# Fitting a nanobody to 5-hydroxyisourate hydrolase

The binder covers a patch of strands and adjoining loops on 5-hydroxyisourate hydrolase from Bacillaceae. The surface mixes leucines, a proline and aromatic rings with small polar side chains and arginines.

Target sequence: MSGKLTTHVLDTSIGRPASGILVELWRYEPKAGEFQKICEGRVKENGRFDKPLLEGTEMRTGRYEMLFHVYDYFQSQEVYQTEPPFYNVIPVSFGIADAAEHYHVPLLIAPGGYSTYRGS

Starting nanobody: EVQLVESGGGLVQPGGSLRLSCAASGGTSSNYVMGWFRQAPGKEREFVAAILVGGGFAAYADSVKGRFTISADNSKNTAYLQMNSLKPEDTAVYYCAKYDEAEPSDWGQGTLVTVSS

None of these binders has been made or assayed, and all structures and outcomes are computed. Numbering runs sequentially along each chain, without an antibody scheme. Residues belong to the binder unless marked as the target's, and CDR1 to CDR3 are its binding loops. Each trial modifies, and is compared with, the best design so far, called the working design.

## Trial 1

Problem: What happens when CDR3 receives E101S, A102I and P104D?

Solution: Computed binding drops sharply. Beforehand, E101 forms a salt bridge with target R48, A102 rests against target H8, L10 and P17, and P104 grazes target G15 and R16. The variant cannot be placed reliably, so the loss cannot be traced to a particular contact.

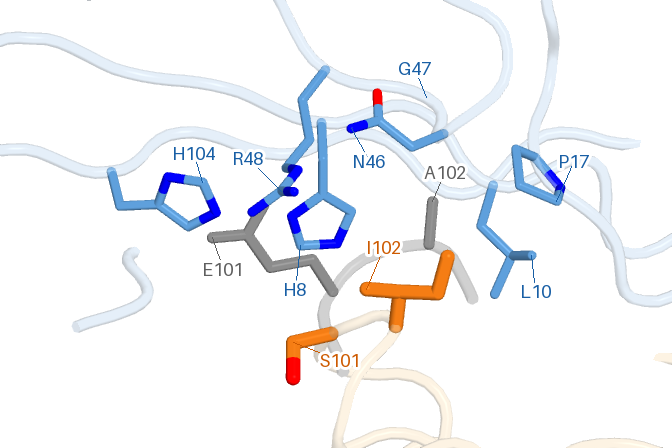
A102I and E101S are overlaid on the earlier pose near target H8, L10 and R48, with old side chains gray, new ones orange and target residues blue. Only one of the repeated predictions is pictured each time, with dashes for its possible hydrogen bonds; some don't hold up in repeat predictions, and the text doesn't count them.

## Trial 2

Problem: How does E101Y, an aromatic ring in place of an acid, fare alone?

Solution: It comes out behind in the prediction. The tyrosine keeps target H8, reaches target H104, P106, Y117 and G119, and hydrogen-bonds to the backbone of target S120. Neighboring A102 and E103 gain contacts too, but losing touch with target R48 may outweigh all this.

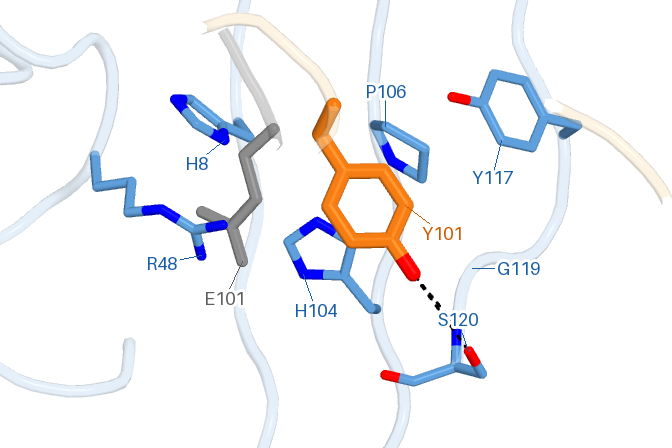
E101Y is shown with target H8, R48, H104, Y117 and S120.

## Trial 3

Problem: What does N31I, a swap from polar to hydrophobic in CDR1, do?

Solution: It is expected to hurt binding. Both side chains lie against target Y117, so the contacts do not explain the difference.

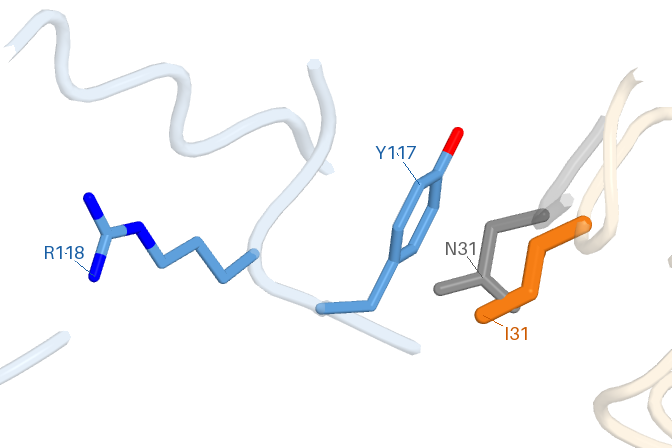
N31I appears beside target Y117 and R118.

## Trial 4

Problem: What follows from L52F and F57E in CDR2, with A102S?

Solution: The modelled interface deteriorates badly, and no dependable pose emerges. In the working design, L52 and F57 both cover target L108. A charge beside that leucine could be costly, though the bulkier F52 or polar S102 may also contribute.

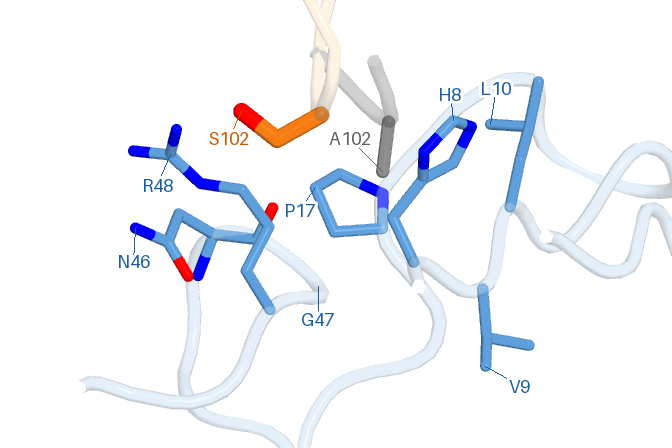
A102S is superimposed on the earlier pose near target H8, L10 and P17.

## Trial 5

Problem: What if N31I is paired with E101Q?

Solution: The pair comes out ahead in the prediction, and both changes enter the working design. I31 still meets target Y117, while neutral Q101 loses the salt bridge but stays against target H8 and R48. Since N31I alone falls behind, the gain probably comes from the glutamine or from the combination.

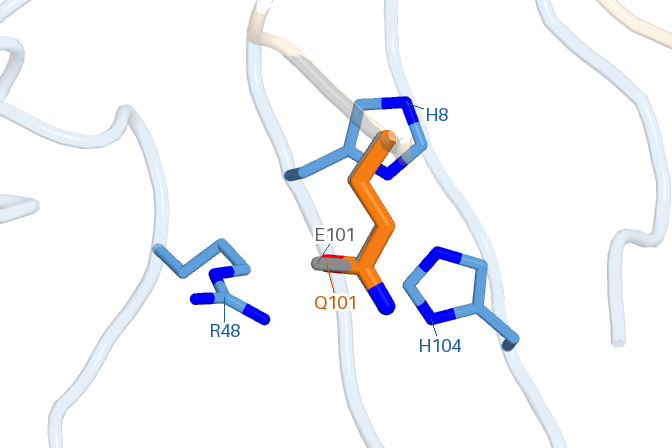
E101Q is drawn with target H8, R48 and H104.

## Trial 6

Problem: How does CDR2 respond to F57D?

Solution: This change is predicted to impair binding severely. The phenyl ring spans target T12, L108 and S115, whereas aspartate offers only a hydrogen bond to that serine. The bond apparently cannot replace broad nonpolar packing.

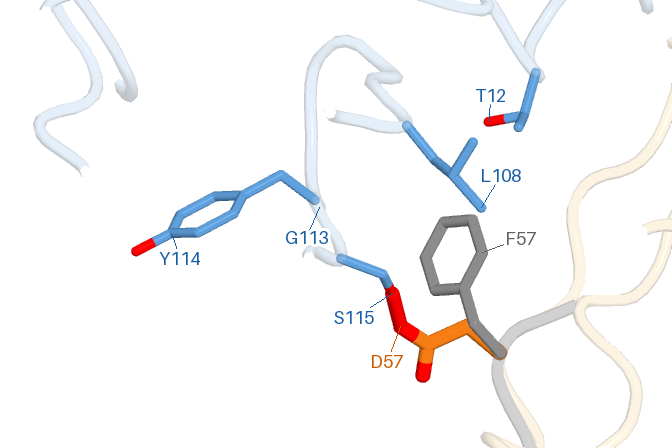
F57D is shown among target T12, L108 and S115.

## Trial 7

Problem: What is the effect of A102Q, which lengthens a CDR3 side chain?

Solution: Computed binding goes far down. Alanine's methyl group nestles against target H8, L10 and P17, but with glutamine the binder's placement becomes uncertain. The space may be too tight for a long polar side chain.

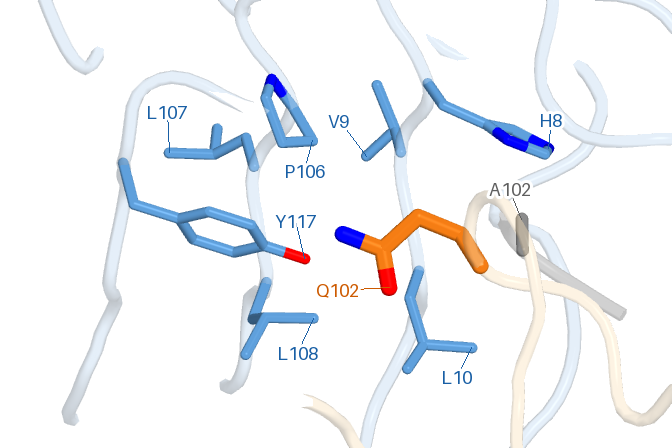
A102Q appears with target H8, L10 and L108.

## Trial 8

Problem: Where do L52A in CDR2 and P104Y in CDR3 leave the design?

Solution: It falls far behind in the prediction, without a trustworthy pose. Alanine shortens a side chain that reaches target L108 and Y117, while tyrosine replaces a rigid proline at the edge of the interface. Lost packing or an altered loop shape could be responsible.

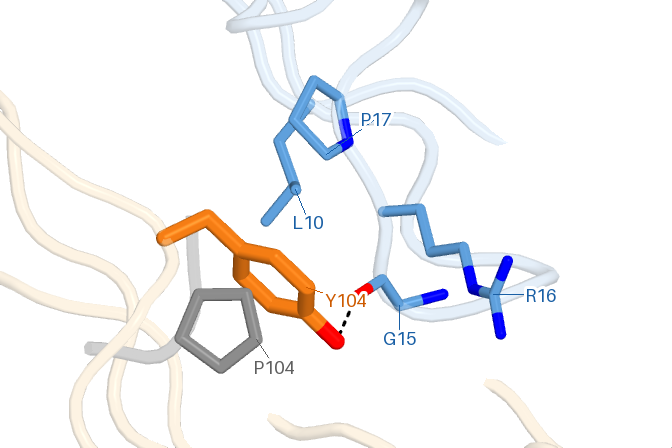
P104Y is drawn with target G15, R16 and P17.

## Trial 9

Problem: What does Y99P do in CDR3?

Solution: It is expected to hurt binding greatly. Y99 lies against target L10 and G15 and hydrogen-bonds to that glycine's backbone. Proline lacks its reach and restricts the binder's own backbone, which may be why no clear binding position emerges.

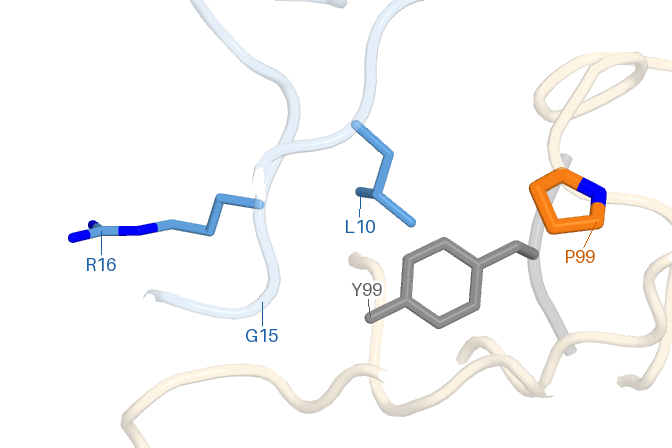
Y99P is shown with target L10, G15 and R16.

## Trial 10

Problem: How does Y99L fare at the same position?

Solution: The modelled interface again deteriorates greatly, leaving the pose in doubt. Leucine is hydrophobic and free of proline's constraint, so tyrosine's ring or its bond to target G15 seems to be what matters.

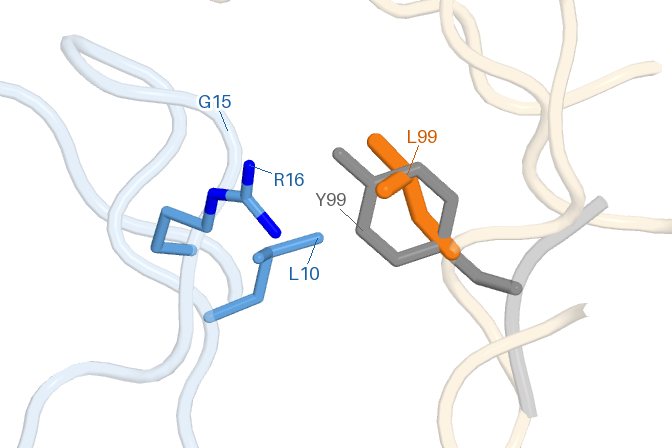
Y99L is laid onto the earlier pose beside target L10, G15 and R16.

## Trial 11

Problem: What comes of adding hydroxyl groups to CDR2 through L52T, F57Y and A59T?

Solution: Computed binding falls steeply, and the new contacts cannot be assigned. The original residues together cover target T12, L108, S115 and Y117. Extra polarity may suit this partly hydrophobic patch poorly, but no change is isolated.

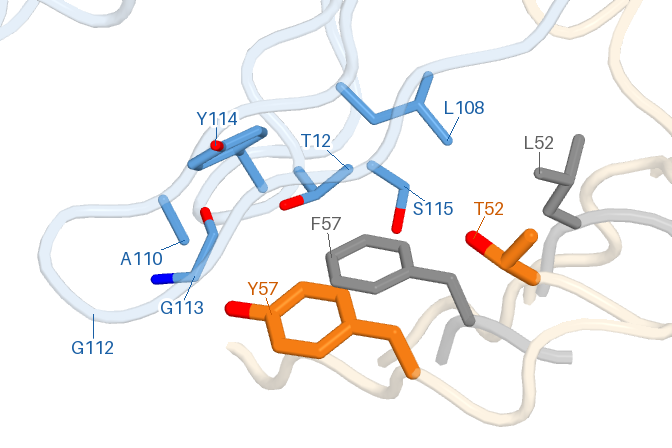
F57Y and L52T appear with target T12, L108 and S115.

## Trial 12

Problem: What happens with A59H alone in CDR2?

Solution: It is predicted to impair binding. Histidine keeps alanine's contact with target T12 and adds a hydrogen bond to it. The contacts alone give no reason for a loss, although the larger ring may be hard to accommodate.

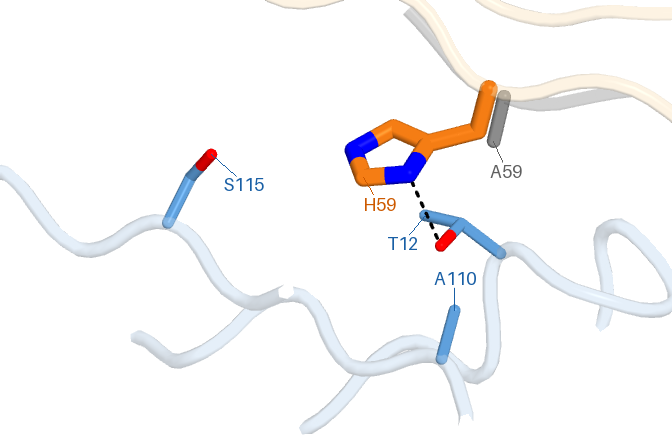
A59H is drawn with target T12, A110 and S115.

## Trial 13

Problem: How does V33P in CDR1 combine with Q101Y and A102K?

Solution: The variant comes out far behind in the prediction and has no reliable placement. In the working design, V33 touches target L10 and L108. Proline might disturb that fit, and lysine at 102 might crowd the site, as suspected for glutamine, but their effects cannot be separated from that of Q101Y.

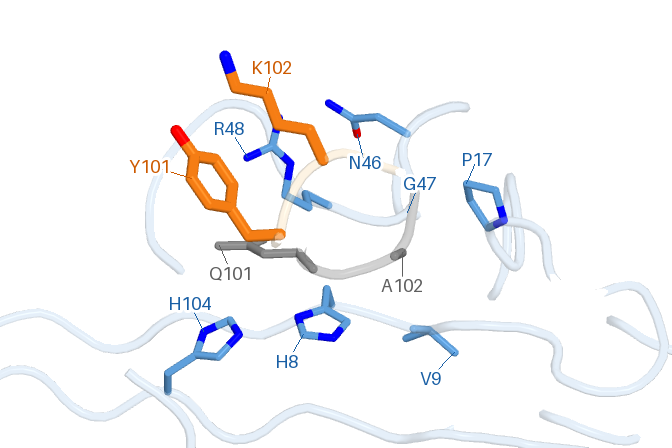
A102K and Q101Y are overlaid on the earlier pose near target H8, P17 and R48.

## Trial 14

Problem: What does removing a methyl group through A59G do?

Solution: Computed binding goes up, and G59 joins the working design. Glycine only brushes target T12, and framework F37 loses target R16, but F57 gains contact with target G113. A smaller, more flexible residue may let the nearby ring settle better.

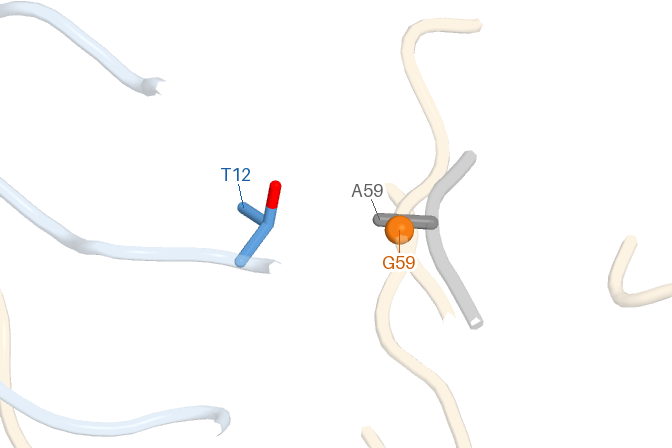
A59G is shown beside target T12.

## Trial 15

Problem: What results from G59A, Q101D and A102G together?

Solution: They are expected to hurt binding badly, and the pose is unresolved. G59A undoes the previous gain, aspartate shortens the side chain facing target H8 and R48, and glycine removes the methyl that meets target L10 and P17. Each could contribute.

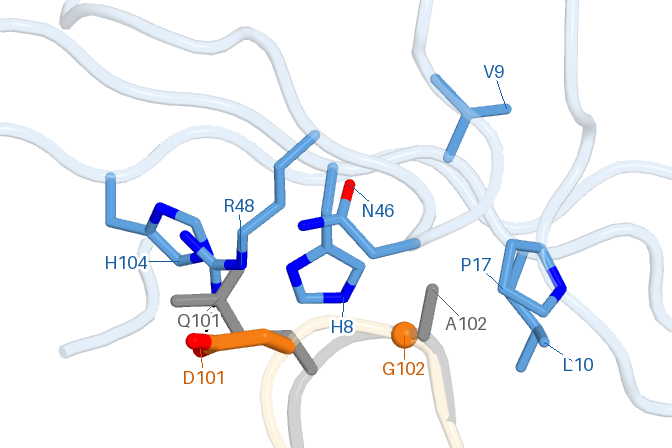
A102G and Q101D appear with target H8, L10, P17 and R48.

## Trial 16

Problem: What happens when G55I in CDR2 accompanies Q101Y and E103I in CDR3?

Solution: The modelled interface improves, and all three changes are kept. I55 reaches target Y117, where glycine has no steady contact. Y101 touches target H8, R48 and H104, and I103 retains target P17 and N46 without glutamate's charge. Meanwhile, V33 loses target L108 and A102 loses target H8. Unlike in trial 2, Y101 keeps target R48, which may help, but no single change can take the credit.

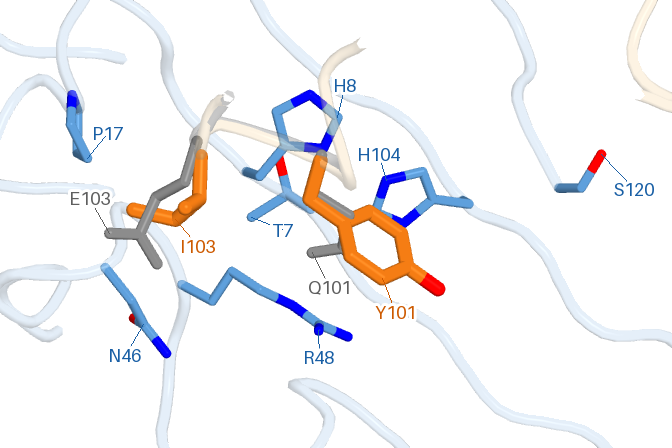
Q101Y and E103I are drawn with target H8, P17, N46, R48 and H104.

## What this target wants from a binder

The best design comes from trial 16. It carries N31I, G55I, A59G, E101Y and E103I, and finishes far ahead of the start in the prediction, with a confidently modelled interface.

Final sequence: EVQLVESGGGLVQPGGSLRLSCAASGGTSSIYVMGWFRQAPGKEREFVAAILVGIGFAGYADSVKGRFTISADNSKNTAYLQMNSLKPEDTAVYYCAKYDYAIPSDWGQGTLVTVSS

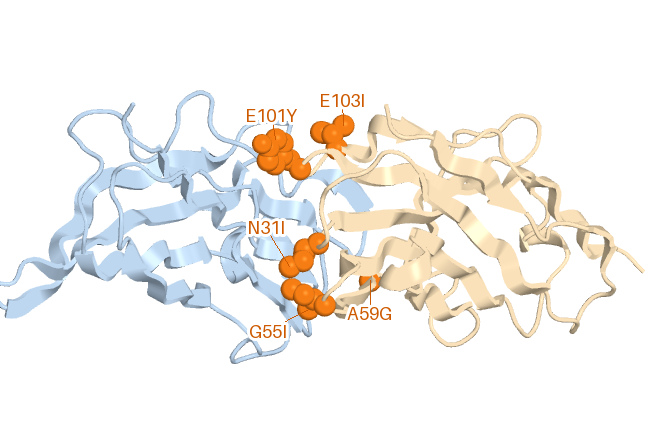
The whole final complex shows the target in pale blue and the binder in pale orange, with side chains that differ from the start as orange spheres.

The predictions favor aromatic anchors: F57 across target T12, L108 and G113 to S115, and Y99 against target L10 with its hydrogen bond to target G15. Framework F47, never varied, covers target T12 to G15. Hydrophobic I31, L52 and I55 gather around target Y117, and I103 meets target P17, though none is shown to help on its own.

They also favor small residues beside the anchors, namely glycine at 59 and alanine at 102. At 101, the favored combinations use glutamine or tyrosine and keep contact with target H8 and R48, with no salt bridge required.

The changes to avoid, by these predictions, are an acid at 57, loss of the tyrosine at 99, a long side chain at 102 and histidine at 59. An added hydrogen bond is no guarantee of better computed binding, as E101Y alone, F57D and A59H all show.